Engineer: The target is AhlK, a bacterial N-acyl homoserine lactonase, possibly just one domain of it. The site spans strands, neighbouring loops and short helical stretches, and the binder is a 74-residue minibinder.

Target sequence: IRYVVLSHLHSDHTGAIGRFPHATHVVQRQEYEYAFAPDWFTSGAYCRRDFDRPQLNWLFLNGLSDDHYDLYGDGTLQCIFTPGHSPGHQSFLIRLPGGTNFTLAIDAAYTLAHYHEKALPGLMTSATDVAQSVRKLRQLTERYHAVFIPGRD

Starting binder: REVVIEINRFRSPDPAIVAAPRDRIARAYGRLAELAAAAGSRLRVEIDSTVVRDPRTGLFTATFSLILDLEPPN

Modelled complex:
């Protein structure tokens, strides 16, 4: 295992941290910094012991500067900055040989209703960021003719 | 070029709640693997759904991870 890519650091998404000690752990800096001192209304979603592990190999992305990050440099896996569910949430675009593409929302959109903007999720840090991130994912899915995979559907 | 994307970890005092999303997650990401195979691509999807009980807290935990073996586009 070369990389462990973390969509965000809520405690239900940190189970793979450290399971592959030689892997590079890839996370948005905005998420990592927030997780150490979260607001009171989100603090219960974070378990510091999961990610306060400086001996691991970390790669911190900066979605505020670079909306997309191409992990391998060849377009096969791109980390897409989709804040809102958490401040540094990221989703993924996967591009396979032969032109098959996927967008993985993770928690940026739980269901197809969220994707189509017919509902909002119950757990989020910023509703306006969620709405913008859902539109970003929809535009990418359309642009690449991708199969959209919602987080819970 | 193997990469892990953490899908979800569920924790509950009720083991049925922890195990309940297994079929939904397997179907969604199994469909991903089927579509990739039909397109002539190789994508390995693994779900580690082992349910573990923490004796200190009594909470059951299940972890679901997506393991991708990505090939270059050409």
């Amino acid at each position: 295992i070369r990389y462990v890519v973390l969509s965000h650091l809520h405690s239900d998404h940190t189970g793979a941290i450290g399971r592959f000690p030689h892997a590079t752990h890839v996370v948005q800096r905005q998420e990592y910094e927030y997780a150490f001192a979260p607001d009171w209304f989100t603090s219960g979603a974070y378990c510091r012991r999961d990610f306060d592990r400086p001996q691991l190999n970390w790669l911190f992305l900066n979605g505020l500067s670079d909306d997309h990050y191409d992990l391998y440099g060849d377009g096969t896996l791109q980390c897409i900055f989709t804040p809102g569910h958490s401040p540094g949430h990221q989703s993924f675009l996967i591009r396979l040989p032969g032109g098959t593409n996927f967008t993985l929302a993770i928690d940026a959109a739980y269901t197809l209703a969220h994707y189509h903007e017919k509902a909002l999720p119950g757990l989020m840090t910023s509703a306006t960021d969620v709405a913008q991130s859902v539109r970003k994912l929809r535009q990418l899915t359309e642009r690449y003719h991708a199969v959209f995979i919602p987080g819970r559907d | 070029r193997e990469v892990v994307i953490e899908i979800n970890r569920f924790r509950s005092p009720d083991p049925a709640i922890v195990a309940a999303p297994r079929d939904r997650i397997a179907r969604a990401y199994g469909r991903l693997a089927e579509l990739a195979a039909a397109a002539g691509s190789r994508l390995r999807v693994e779900i580690d759904s082992t349910v573990v009980r923490d004796p200190r807290t009594g909470l059951f935990t299940a972890t679901f991870s997506l393991i991708l073996d990505l090939e270059p586009p050409n």

Analyst: All the structures and effects here come from modelling, with no experimental test.

Engineer: The starting design is our baseline. What about methionine in place of Glu2, alanine in place of Val3 and asparagine in place of Pro73? The originals touch the target's Ile1 and Arg2, Tyr3 and Leu77, and Asp74, respectively.

Analyst: The variant is predicted to be tolerated, leaving the baseline unchanged. Alanine only grazes its neighbours, but new contacts from the binder's Met2 and Asn73 may compensate.

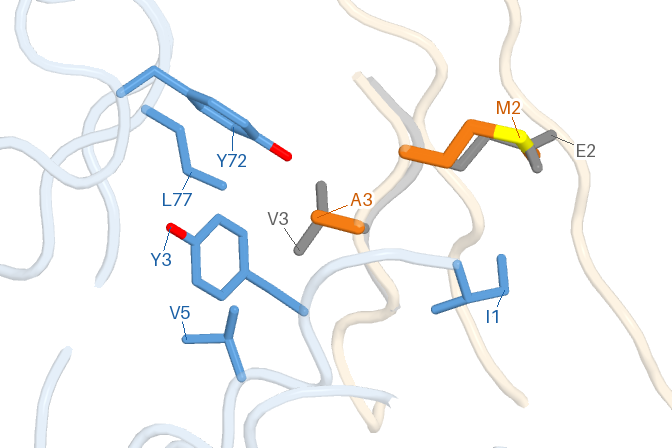
Methionine in place of Glu2 and alanine in place of Val3 near the target's Ile1, Tyr3 and Leu77, with old side chains gray, new ones orange and target residues blue. Dashes in these pictures mark polar contacts in a single prediction; the text follows the consensus of the predictions, so the two can differ.

Engineer: And glutamate in place of Asp48, which forms a salt bridge with the target's Arg19?

Analyst: No change in affinity is expected. The bridge disappears, so it probably contributes little.

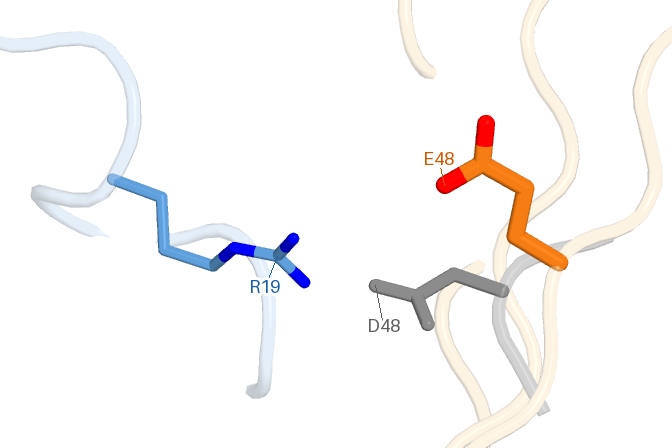
Glutamate in place of Asp48, with the target's Arg19.

Engineer: Take glutamate in place of Arg1, alanine in place of Asp48 and tyrosine in place of Ile67. Arg1 contacts the target's Tyr72, Asp74 and Thr76, Asp48 pairs with its Arg19, and Ile67 brushes its Ile1.

Analyst: These are predicted to be tolerated, but are not kept. Both salt bridges go, perhaps offset by glutamate lying against the target's Arg2 and tyrosine against its Ile1.

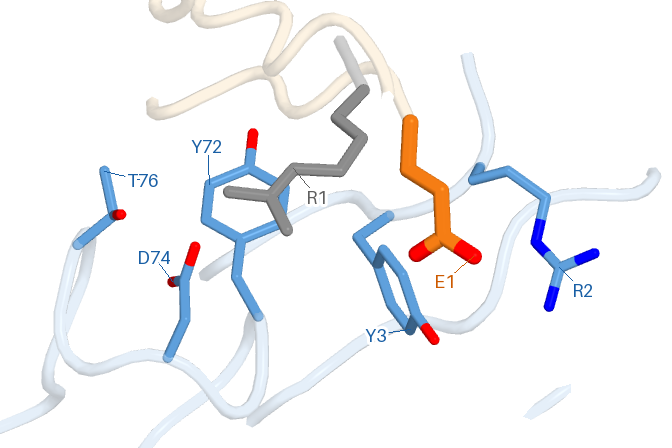
Glutamate in place of Arg1, near the target's Arg2, Tyr72 and Asp74.

Engineer: What about histidine in place of that same Arg1, with arginine in place of Ala28, a helix residue without steady target contact?

Analyst: This pair is expected to enhance affinity and becomes the baseline. Histidine retains the three partners, now hydrogen-bonding to the target's Asp74. Arginine reaches the target's Ile149 and Arg152, bonds to its Gly151 backbone and pairs with its Asp153. That added patch may explain the gain, though neither substitution is isolated.

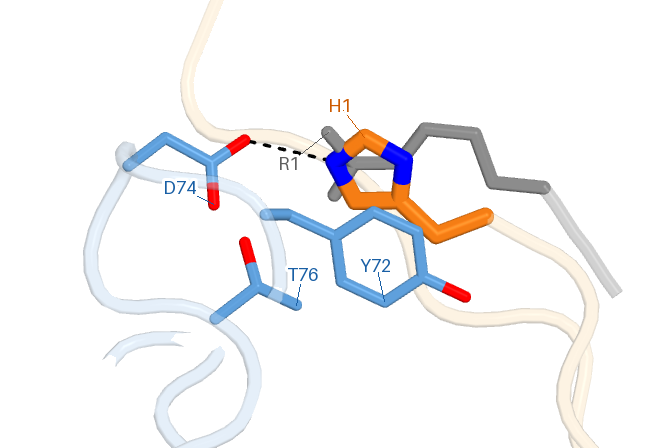
Histidine in place of Arg1, with the target's Tyr72, Asp74 and Thr76.

Engineer: Consider tyrosine in place of Ile5 and serine in place of Ala39. The isoleucine rests on the target's Phe92, while the alanine skims its Gly98 and Thr100.

Analyst: The combination is predicted to be damaging. Serine bonds to the target's Thr100, but tyrosine leaves Phe92 for Ile106. Its polar-tipped ring may fit this hydrophobic spot poorly.

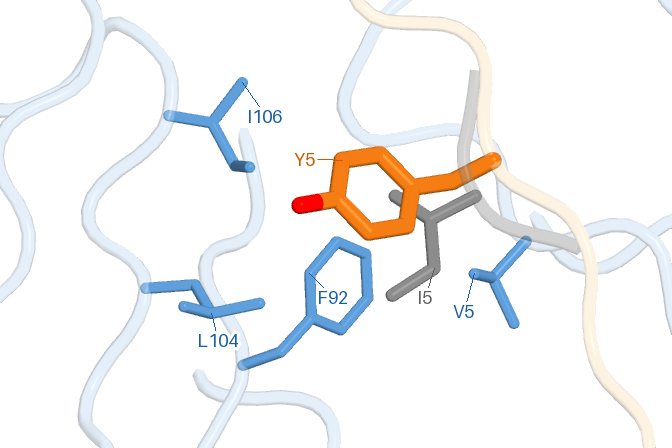
Tyrosine in place of Ile5, near the target's Phe92 and Ile106.

Engineer: How about phenylalanine in place of His1 and methionine in place of Arg28? The originals bond to the target's Asp74, and its Gly151 and Asp153, respectively.

Analyst: Together they are expected to reduce affinity. Both still lie against the target, but neither side chain can make those polar bonds, which probably matters.

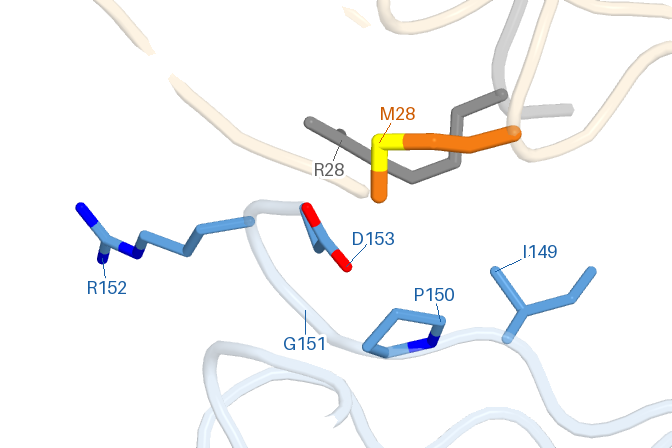
Methionine in place of Arg28, beside target residues Ile149 to Asp153.

Engineer: And arginine in place of Glu2, which touches the target's Ile1 and bonds through its backbone to the target's Tyr72?

Analyst: The charge reversal is predicted to be neutral, so the baseline stands. Only the Ile1 contact remains, suggesting that charge matters little here.

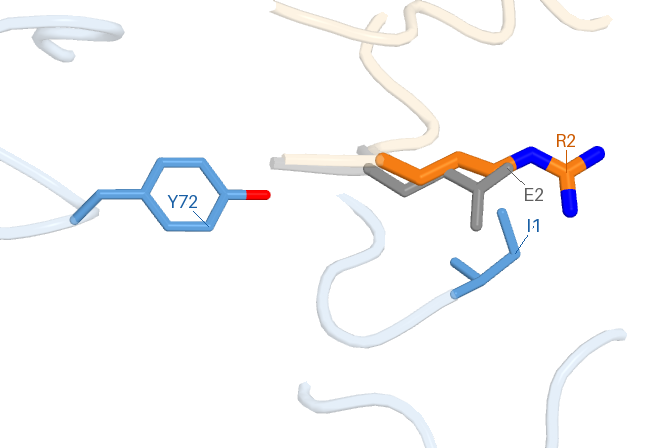
Arginine in place of Glu2, with the target's Ile1 and Tyr72.

Engineer: What does methionine in place of Leu32 do? That helix residue sits against the target's Phe102, Leu104 and Ile149.

Analyst: It is predicted to be advantageous and joins the baseline. The partners are identical, so contacts alone don't explain it. The flexible, unbranched chain may settle better into this hydrophobic patch.

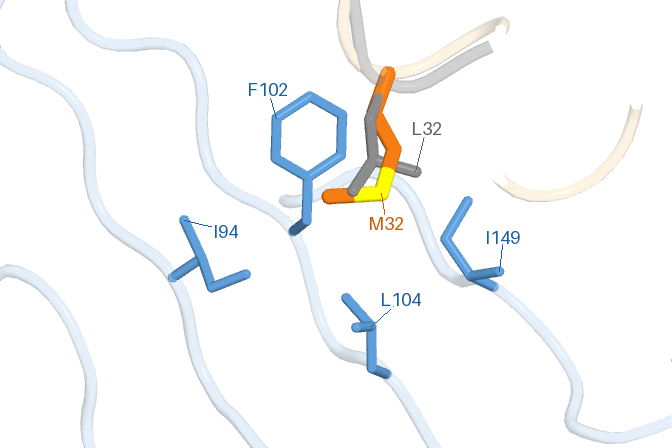
Methionine in place of Leu32, among the target's Phe102, Leu104 and Ile149.

Engineer: Suppose we put valine in place of Ile5, on the target's Phe92, and glycine in place of Ala39, just within reach of its Gly98 and Thr100.

Analyst: Affinity is expected to hold steady, and neither is adopted. Valine keeps the target's Phe92 and adds its Val5, so a compact hydrophobic side chain seems sufficient.

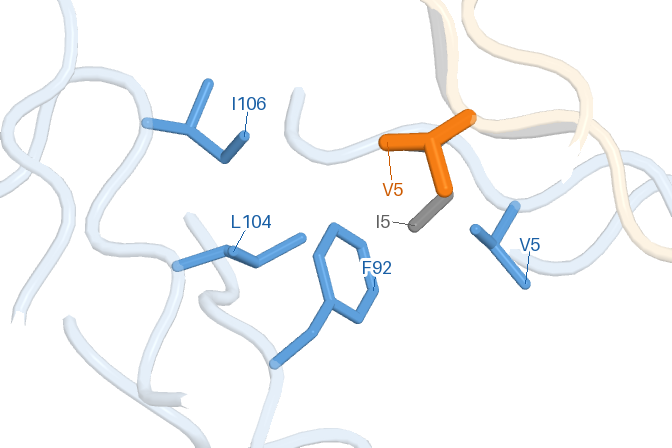
Valine in place of Ile5, near the target's Val5 and Phe92.

Engineer: Now combine alanine in place of Val3, methionine in place of Arg28 and glutamate in place of Asp48. The originals meet the target's Tyr3, Val5 and Leu77, its Ile149, Gly151 and Arg152, and its Arg19, respectively.

Analyst: This is predicted to be damaging. Glutamate keeps the salt bridge, alanine makes scant contact, and methionine retains only the target's Ile149. Methionine is the likeliest cause, since the other two appeared in tolerated variants.

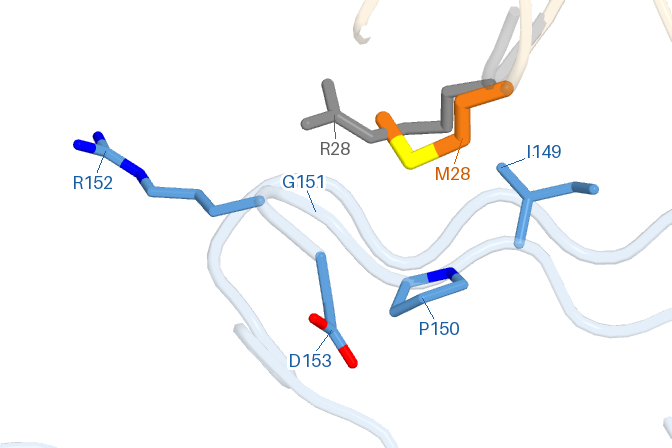
Methionine in place of Arg28, near the target's Ile149, Gly151 and Arg152.

Engineer: What about valine in place of Ile5, methionine in place of Arg9 and lysine in place of Leu35? Ile5 touches the target's Phe92, Arg9 bonds to its Ser11, Asp12 and Asp50, and Leu35 covers its Phe102 and Val147.

Analyst: Reduced affinity is expected. Valine keeps its contact, but methionine loses the target's Ser11 and the Asp50 salt bridge, while lysine brings charge onto a hydrophobic surface. Either could be responsible.

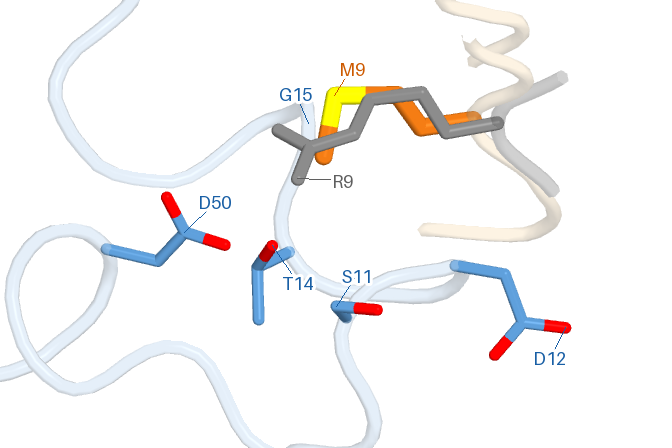
Methionine in place of Arg9, near the target's Ser11, Asp12 and Asp50.

Engineer: Take tyrosine in place of Val4, histidine in place of Arg31 and methionine in place of Ala36. The valine pairs with the target's first strand and touches its Ile1, Val4 and Phe20. Arg31 grazes its Val147, and Ala36 its Leu96 and Thr100.

Analyst: The set is predicted to be damaging. Histidine has no steady contact, yet tyrosine adds a bond to the target's Arg19 and methionine meets its Leu96 and Phe102. The contacts give no clear explanation, though crowding is possible.

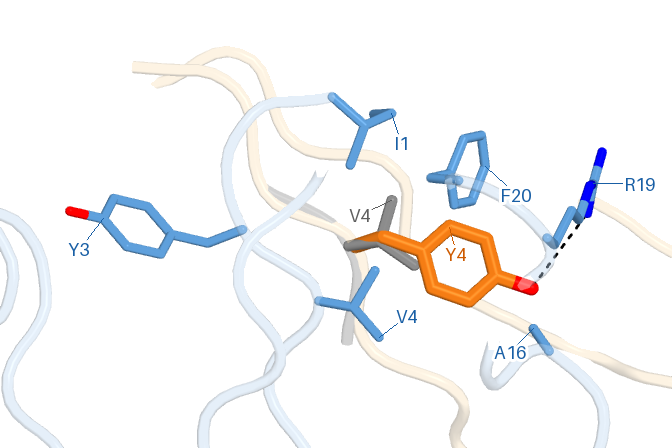
Tyrosine in place of Val4, near the target's Val4, Arg19 and Phe20.

Engineer: And threonine in place of Ser12, which has no lasting target contact?

Analyst: That is predicted to be tolerated, without gain. Threonine also stays clear of the target.

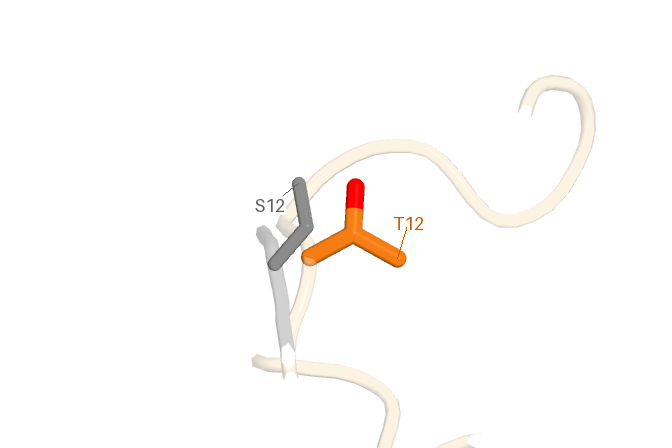
Threonine in place of Ser12, with no target residue close enough to draw.

Engineer: How does lysine in place of Arg28 fare? The arginine lies on the target's Ile149 and bonds to its Gly151 and Arg152 backbone.

Analyst: Affinity is expected to stay about level, and arginine remains. Lysine keeps the target's Ile149 and bonds to its Pro150 and Gly151 backbone, so either positive hydrogen-bond donor apparently serves.

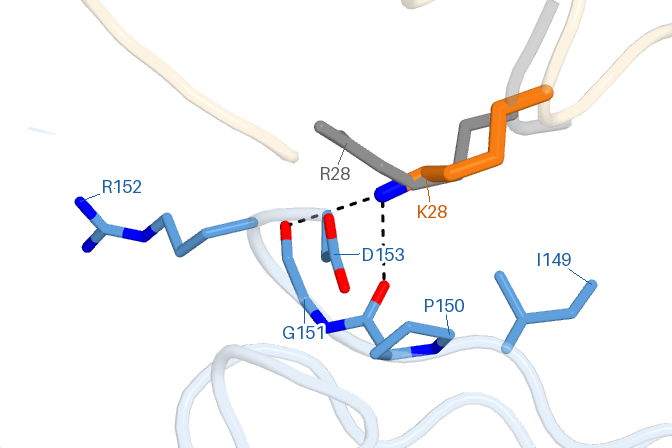
Lysine in place of Arg28, with the target's Ile149, Pro150 and Gly151.

Engineer: Consider aspartate in place of Glu6, serine in place of Ile7 and glutamine in place of Asn8. Glu6 contacts the target's Val5, His13, Gly15 and Ala16, Ile7 bonds through its backbone to His13, and Asn8 makes only glancing contacts.

Analyst: These are expected to enhance affinity, and all enter the baseline. Aspartate hydrogen-bonds to the target's Ser7 and His13, serine to the backbone of its His13, Gly15 and Ala16, and glutamine stays peripheral. Short polar side chains seem to suit this stretch, though no single substitution can take the credit.

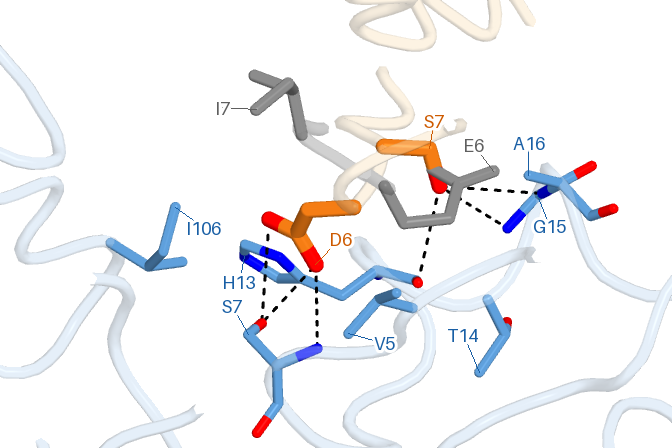
Aspartate in place of Glu6 and serine in place of Ile7, near the target's Ser7, His13, Gly15 and Ala16.

Engineer: What about glutamate in place of Arg28, which touches the target's Ile149 and Arg152 and bonds to its Gly151?

Analyst: It is predicted to be damaging. Only the Ile149 contact survives. Glutamate cannot donate a hydrogen bond to backbone oxygen, and the target's Asp153 may repel it.

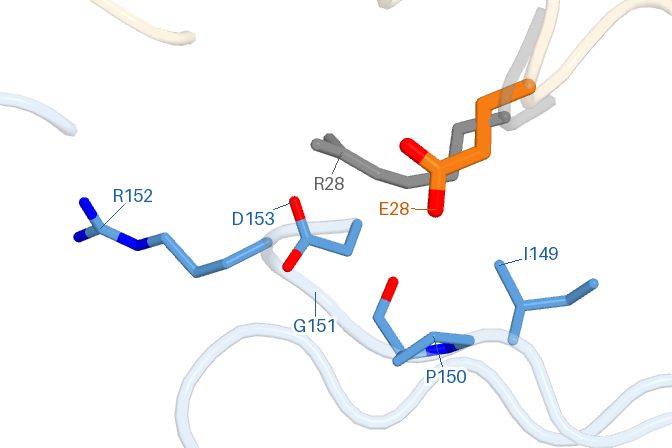
Glutamate in place of Arg28, near the target's Ile149, Gly151 and Asp153.

Engineer: And tryptophan in place of Arg9, which bonds to the target's Ser11, Asp12, Thr14 and Asp50?

Analyst: This substitution is expected to reduce affinity. The ring lies against the target's Ser11 and Asp12, but the Thr14 bond and Asp50 salt bridge vanish, suggesting that arginine's charged tip matters.

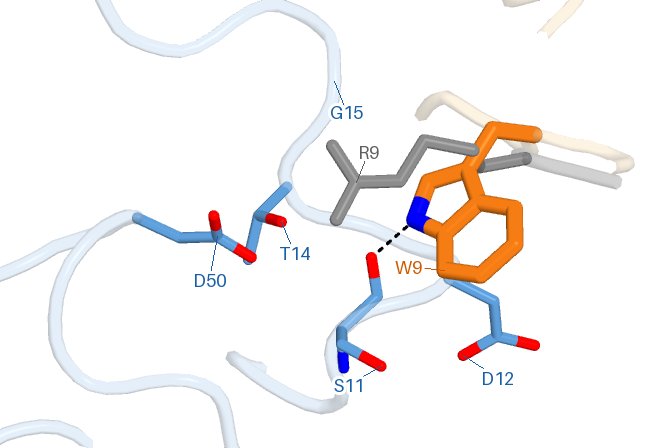
Tryptophan in place of Arg9, near the target's Asp12, Thr14 and Asp50.

Engineer: Take tyrosine in place of that same Arg9, alanine in place of Ser41 and serine in place of Pro73. Ser41 touches the target's Leu96 and bonds to its Gly98 backbone, while Pro73 rests on its Asp74.

Analyst: A large reduction in affinity is expected. Tyrosine loses the bonds to the target's Ser11, Thr14 and Asp50, alanine loses Gly98, and serine shifts to Thr76. The polar losses may add up.

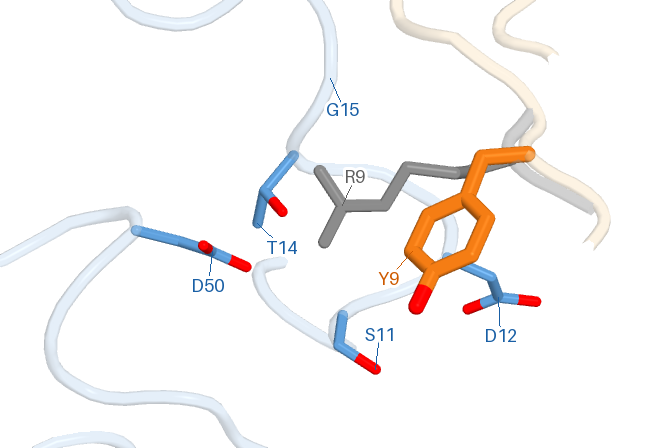
Tyrosine in place of Arg9, near the target's Ser11, Thr14 and Asp50.

Engineer: Which design is best overall?

Analyst: The one carrying His1, Asp6, Ser7, Gln8, Arg28 and Met32. It is predicted to be far better than the start, with a confidently modelled interface.

Its sequence: HEVVIDSQRFRSPDPAIVAAPRDRIARRYGRMAELAAAAGSRLRVEIDSTVVRDPRTGLFTATFSLILDLEPPN

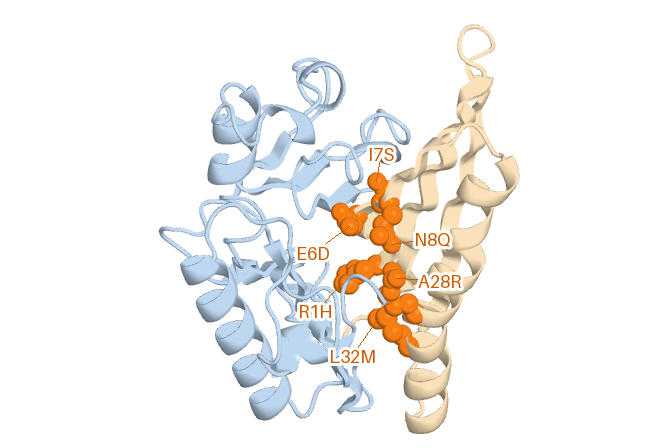
The final complex, with the target pale blue, the binder pale orange and side chains that differ from the start as orange spheres.

Engineer: So what does this target want from a binder?

Analyst: The predictions favor a first strand paired with the target's own, with compact hydrophobic side chains at binder positions 4 and 5 and short polar ones at 6 and 7. Arginine at 9 should reach the target's Asp50. On the helix, they favor arginine or lysine at 28 for the backbone around the target's Gly151, and methionine at 32, beside Leu35, over the target's Phe102 patch. Binder positions 2, 12 and 48 look permissive. They disfavor glutamate at 28 and tryptophan at 9 and, on evidence from combined substitutions, methionine at either position, tyrosine at 4, 5 or 9, and lysine at 35.